Designing an antibody Fv against a Micrococcaceae nucleotidyltransferase

A loop glutamate stands out at this site on a Micrococcaceae nucleotidyltransferase, where both chains of the starting antibody converge on it. Nearby lie a second loop and strands rich in arginines and aromatic residues. All structures and binding effects here are computed, and none has been checked by experiment.

Target sequence: MTEPVEVLADPSGVPVRVQWHSRWYVVLGEPARWFQRRAWWLETSRAERGRQGLVSHKIWRLELRLEAAPAAQSRTVDVVHDVHSGRWRVVRVHE

Starting design: VH: EVQLVQSGAEVKKPGASVKVSCKASGYTFTDYNIHWVRQAPGQGLEWIGYINPAYGSTTYRRKFQGRVTMTADTSTSTVYMELSSLRSEDTAVYYCARRYGIDLALGYWGQGTLVTVSS VL: DVQVTQSPSSLSASVGDRVTITCRSSQSDDDGYENYNLSWYLHKPGKAPQLLIYEASNRASGVPDRFSGSGSGTDFTLTISSLQPEDFATYYCQQGSFQTKTFGQGTKVEIK

Modelled complex:
């Protein structure tokens, strides 16, 4: 199951801030970007599958820390950018 | 237009510390991390770590944990890398570098700073 | 930690030769992902490294088209289609992972 998220990127398109669950996070470090051979998260939606087909998606693994709480423990999430719609989605939350 | 200009060569004794500067220009300093890479004589390139100048947060290769400190001064657009407890094996040319674009490849490099550690 | 191995460690070639250098990463997938975050650099003594190829196959600005990259996952190749005098140098691949960057050990290309 995926959920929408708002991502602000730097001029080159690399994520730097994320709004998730109505809270703002800073992206720590330099996130890596990958291709996904199959979009396993799309198998929960026929409409999504029909629109996307068999496509590779680029996934970002982000380490997020609350802006309001700099001493807080960071969280790691995987997000995907749908360049067609411009939307971002969280596709995985790591422990 | 992106330029990274480093401080000059240093000669140090074992056990000392060295602090190398890297002044950035031609872009918004706080938008990009600065990486440090070194090359010892006869060796390949070795990544040391990076600093995010917007927040001062750092990531260091495990080998350098406890000996390296990176800082940033946004008022002068300058990053510093300090390496302590120097050994002869730390003799190397030290480079600062910035990523090329959306990819994470290092596309912009400083001219290099030779650090020589000798007794 | 990701380990990156280049082959060969050195080679001798003549101007005009086709040169192929390979790079193998210890990690191709993380949870079913393919990693294309692999770059190639040229390095000459006394000069800063120069980025040639990023994301496995894209030439950086100003890089001659005789340089090409290919591959994905764990196996990557840099090809120089016709070696020029200025191409005698040491070549490095580099894989970026989540939080680290790992250089290969280098391939020295020498004049035969």

Binder residues carry H: or L: for the heavy or light chain, target residues have no prefix, and numbering is sequential along each chain. Each trial edits the parent, the best design so far.

For binding to the target, L:E55L is predicted to be neutral. This CDR-L2 glutamate forms a salt bridge with R33, whereas leucine rests against F35. H:D103 picks up a bridge to R33, which may offset the loss. The parent is unchanged.

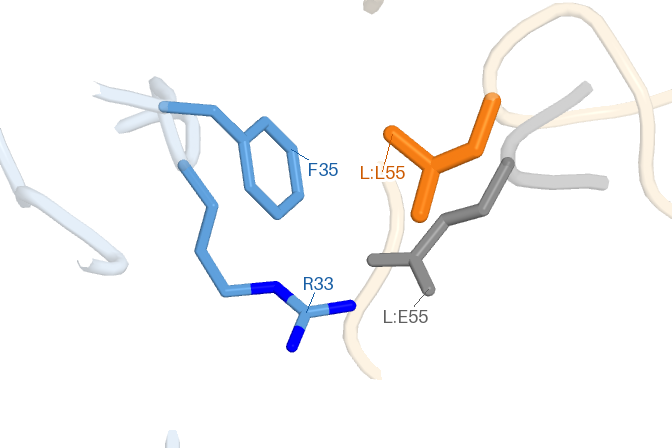
L:E55L beside R33 and F35, with the old side chain gray, the new one orange and target residues blue. Throughout, dashed lines are the polar contacts of just the one model drawn; the discussion ignores those that don't recur across predictions.

After H:R99L, the predicted affinity is far lower. The CDR-H3 arginine pairs with D10 and lies against V14, while the leucine variant cannot be placed reliably on the target. Losing the charge pair is a plausible cause. Arginine stays.

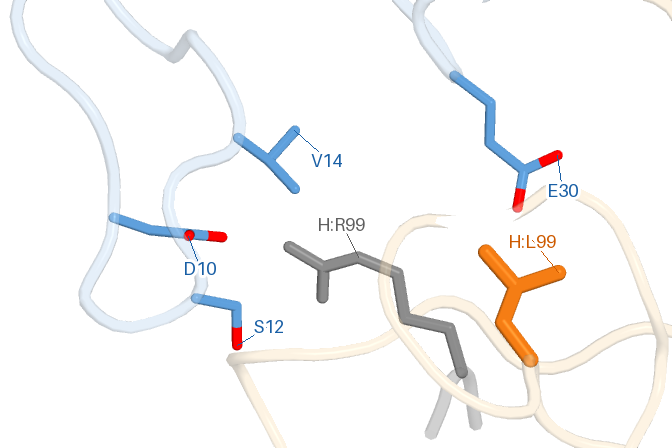
H:R99L with D10, S12, V14 and E30.

For H:S57E, the computed call is better. Serine at this CDR-H2 position makes no consistent contact, and glutamate only grazes L28 and G29. Its longer reach may help, though such faint contacts explain little. The edit is carried forward.

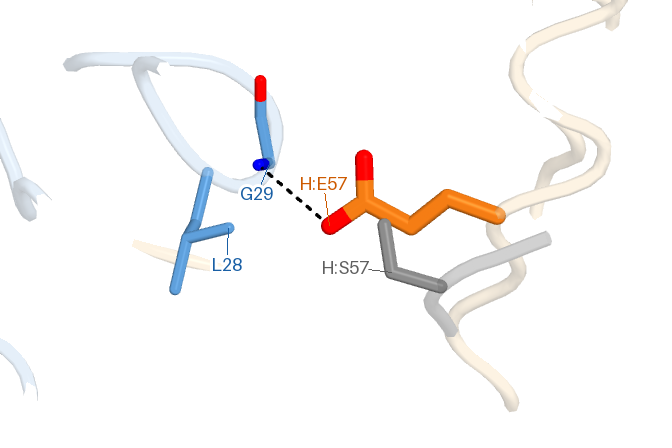
H:S57E with L28 and G29.

The modeled binding outlook for H:I102G is likely neutral. The CDR-H3 isoleucine sits against S12, G13, R33 and W60, while glycine merely brushes that patch. A few contacts disappear elsewhere, and L:F98 gains one with T76. The side chain seems dispensable, but the parent keeps it.

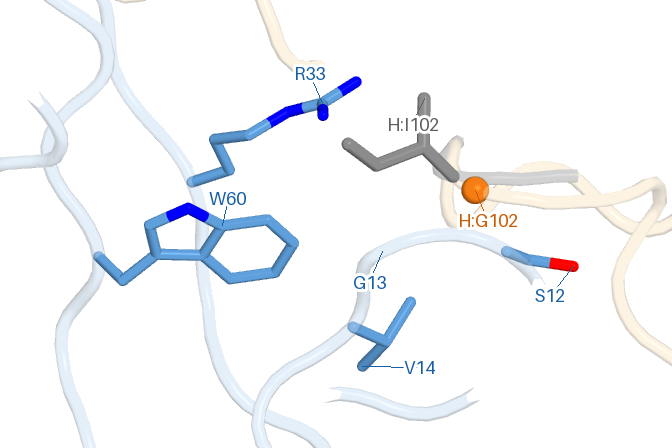
H:I102G with S12, G13, V14, R33 and W60.

If H:L104M is tested, it is expected to come out ahead of the parent. Leucine at this CDR-H3 position touches only E30, whereas methionine also reaches V14 and W60. A longer, flexible, nonpolar chain probably fits these hydrophobic neighbors better, although surrounding contacts shift too. The edit joins the parent.

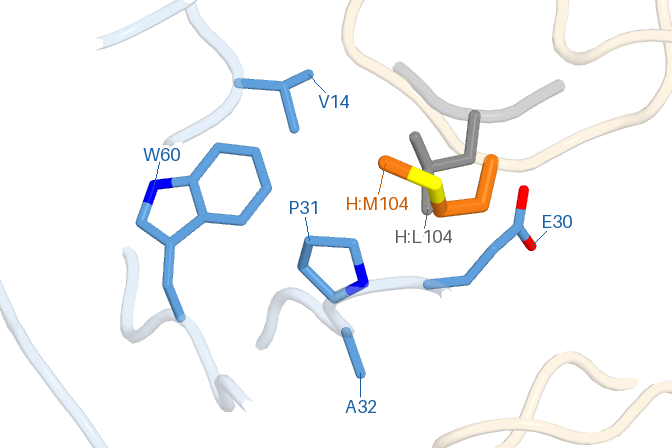
H:L104M with V14, E30 and W60.

If H:I102P is introduced, the predicted verdict is severe impairment. Isoleucine meets G13, R33 and W60, proline meets only S12 and R33, and H:Y50 loses its hydrogen bond to the E30 backbone. Since glycine is tolerated, lost packing is an unlikely explanation, and proline's rigid ring may instead distort CDR-H3. The edit is dropped.

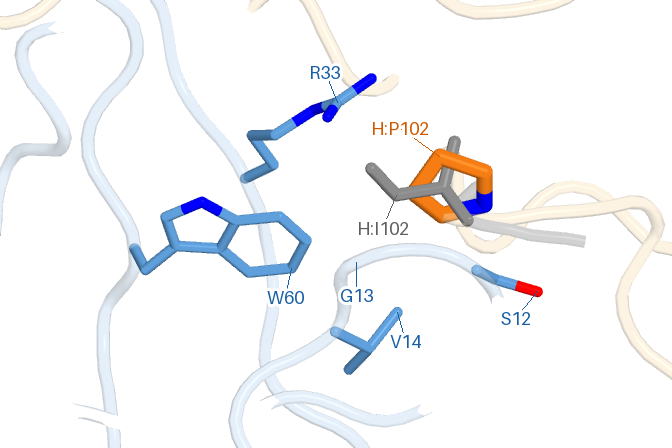
H:I102P with S12, G13, R33 and W60.

For binding, L:Q99N is predicted to be beneficial. The CDR-L3 glutamine hydrogen-bonds to E63 and the E30 backbone. Asparagine keeps both bonds and adds one from its own backbone to that of E30, suggesting that the shorter side chain lets the loops draw closer. H:N33 also gains a bond to E30, and H:Y55 reaches L28. This becomes the parent.

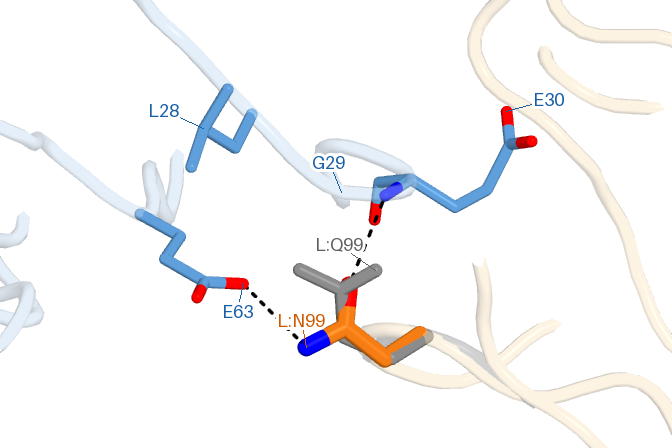
L:Q99N with L28, G29, E30 and E63.

After H:I102R, the modeled affinity is much lower. Arginine retains isoleucine's contacts with V14, R33 and W60 but puts a positive charge beside R33. H:Y50 loses its bond to the E30 backbone, and H:M104 leaves W60. Repulsion and crowding, neither of which glycine brings, could account for this. Isoleucine remains.

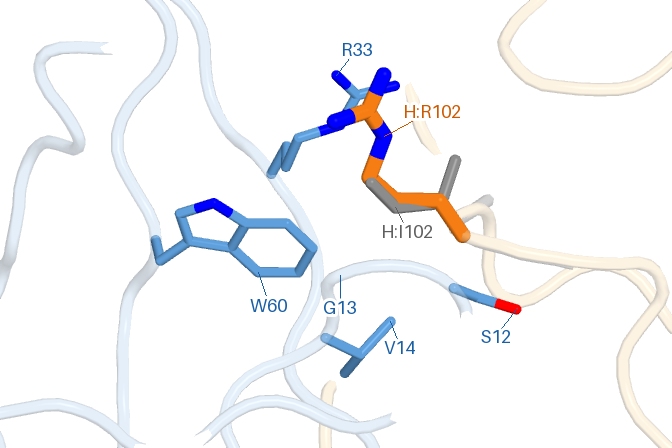
H:I102R with G13, V14, R33 and W60.

For H:M104R, the computed call is worse. Methionine covers V14, E30, P31 and W60. Arginine touches E30 and A32 and bonds to the E30 backbone, while H:N33 and H:Y50 lose bonds to that loop. Like leucine, it misses V14 and W60, so nonpolar fit appears to matter more than length alone. Methionine is kept.

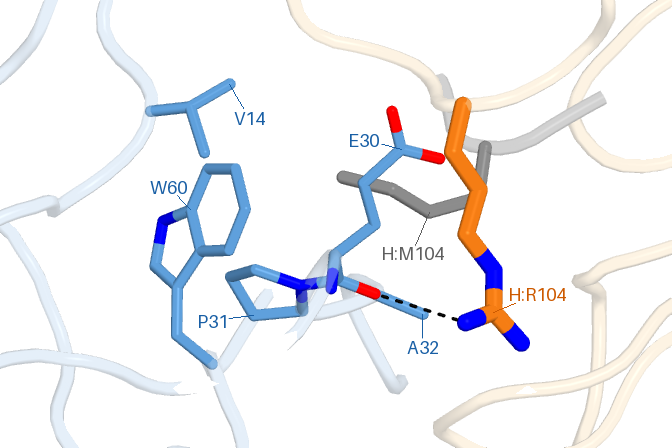
H:M104R with V14, E30, P31, A32 and W60.

The predicted binding outlook for L:F98L is likely negative. The CDR-L3 phenylalanine spans A32, R61, L62, E63 and T76, while leucine reaches only P31 and R61. A broad, flat ring seems better suited to lying across these strands. The parent stands.

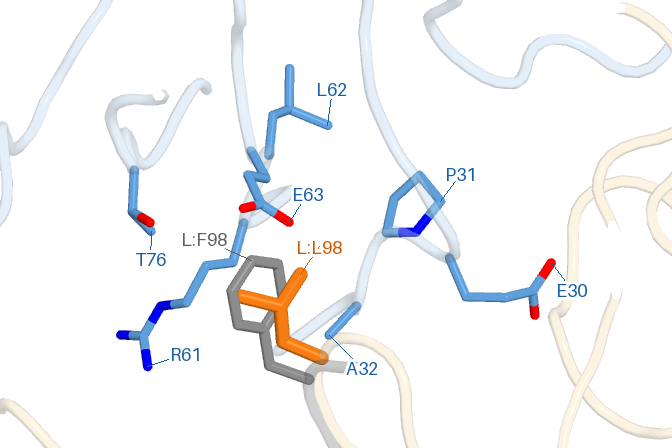
L:F98L with P31, A32, R61, L62, E63 and T76.

If H:E57N is tested, it is expected to finish about level with the parent. Glutamate by now rests on L28 and bonds to the G29 backbone, but sits near the similarly charged E63. Asparagine keeps only the L28 contact. The lost bond and relieved repulsion may cancel, or reaching L28, which serine fails to do, may be what counts. Glutamate stays.

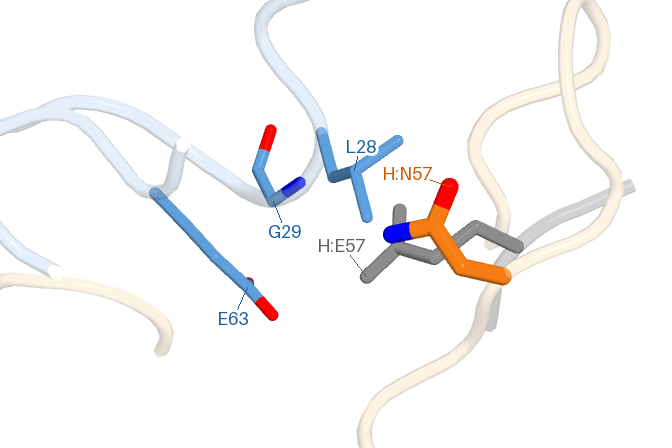
H:E57N with L28, G29 and E63.

If H:Y50S is introduced, the computed verdict is a large impairment. The CDR-H2 tyrosine lies over G29 and E30 and hydrogen-bonds to the E30 backbone. Serine makes no lasting contact, and H:N33 and H:H35 change how they meet the loop. The ring may both grip this loop and organize its own neighbors. The edit is discarded.

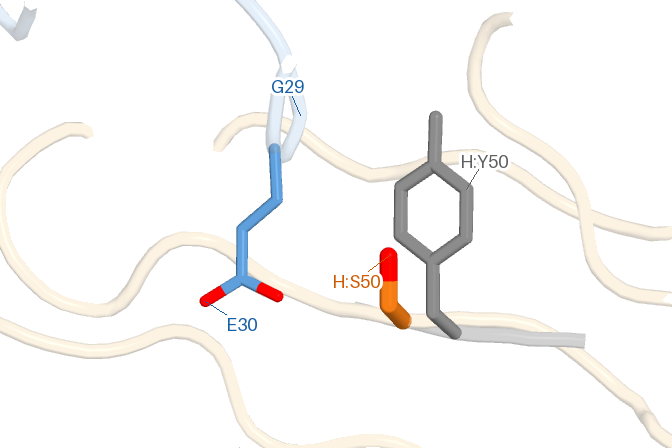
H:Y50S with G29 and E30.

For binding, L:Y33F is predicted to be detrimental. Both rings at this CDR-L1 position touch W34 and I59, but phenylalanine lacks the hydroxyl that bonds to D78. A new contact with Q36 apparently cannot replace that link. Tyrosine is retained.

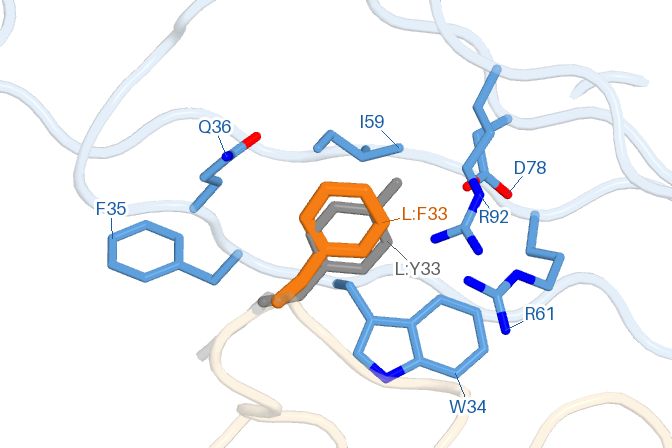
L:Y33F with W34, Q36, I59 and D78.

After H:Y50N, the expected affinity is far lower. Asparagine only skims G29 and E30, without tyrosine's bond to the backbone, and the contacts of H:N33 and H:H35 shift again. Taken with serine, this suggests that a small polar group cannot supply the ring's reach and surface. The parent is unchanged.

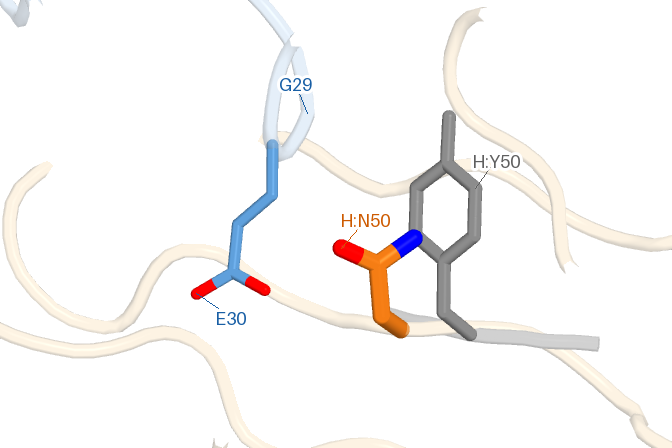
H:Y50N with G29 and E30.

For L:N37Y, the modeled call is much worse. The CDR-L1 asparagine hydrogen-bonds to the R33 backbone. Tyrosine trades that bond for contact with A32 and R33, and L:E55 comes away from F35. This spot probably needs a compact polar partner for the strand. Asparagine stays.

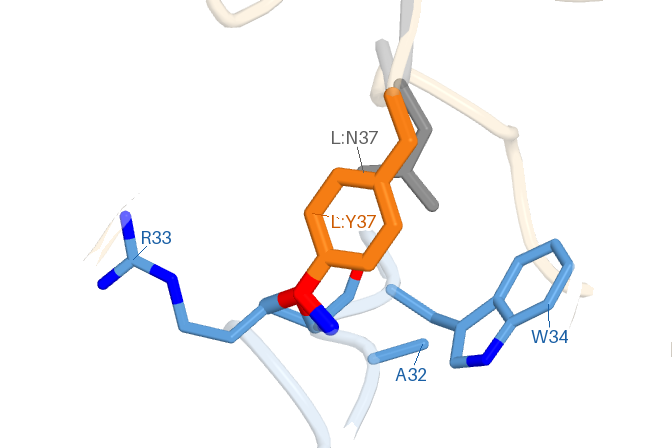
L:N37Y with A32, R33 and W34.

The computed binding outlook for H:Y32E is likely negative. The CDR-H1 tyrosine hydrogen-bonds to S12, whereas glutamate loses that bond and brings a negative charge near D10. Either change could be responsible. The edit is not kept.

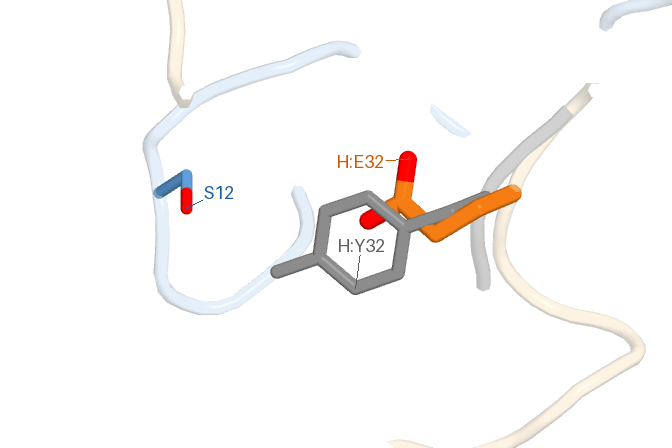
H:Y32E with S12.

The best design overall carries H:S57E, H:L104M and L:Q99N. It is predicted to bind far better than the start, with moderate confidence in the modeled interface.

Final design: VH: EVQLVQSGAEVKKPGASVKVSCKASGYTFTDYNIHWVRQAPGQGLEWIGYINPAYGETTYRRKFQGRVTMTADTSTSTVYMELSSLRSEDTAVYYCARRYGIDMALGYWGQGTLVTVSS VL: DVQVTQSPSSLSASVGDRVTITCRSSQSDDDGYENYNLSWYLHKPGKAPQLLIYEASNRASGVPDRFSGSGSGTDFTLTISSLQPEDFATYYCQQGSFNTKTFGQGTKVEIK

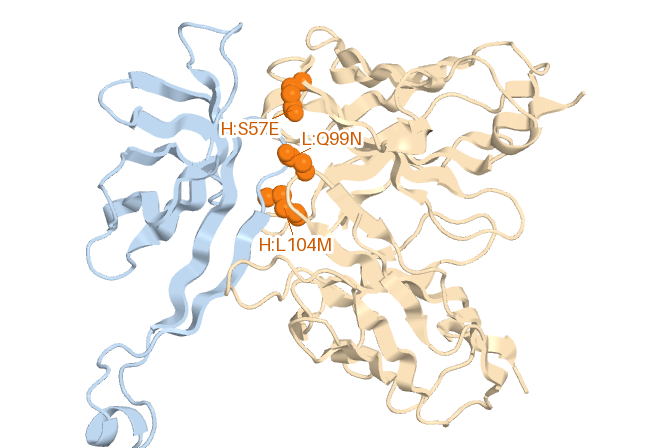
The final complex, with the target pale blue, the binder pale orange and the side chains changed by H:S57E, H:L104M and L:Q99N as orange spheres.

The predictions favor a binder that holds the E30 loop closely, with tyrosine at H:50, asparagine at L:99 and a flexible, nonpolar methionine at H:104 extending to V14 and W60. Glutamate or asparagine at H:57 reaches the neighboring L28. On the strands, they favor the broad ring of L:F98, the hydroxyl of L:Y33 for D78 and the compact amide of L:N37 for the R33 backbone. At the other loop, they favor H:R99 paired with D10 and H:Y32 bonded to S12.

There is some freedom at L:55, which accepts leucine, and at H:102, which accepts glycine. The models argue against proline at H:102, arginine at H:102 or H:104, glutamate facing D10 from H:32, a bulky ring at L:37, and smaller replacements for the rings at H:50 and L:98.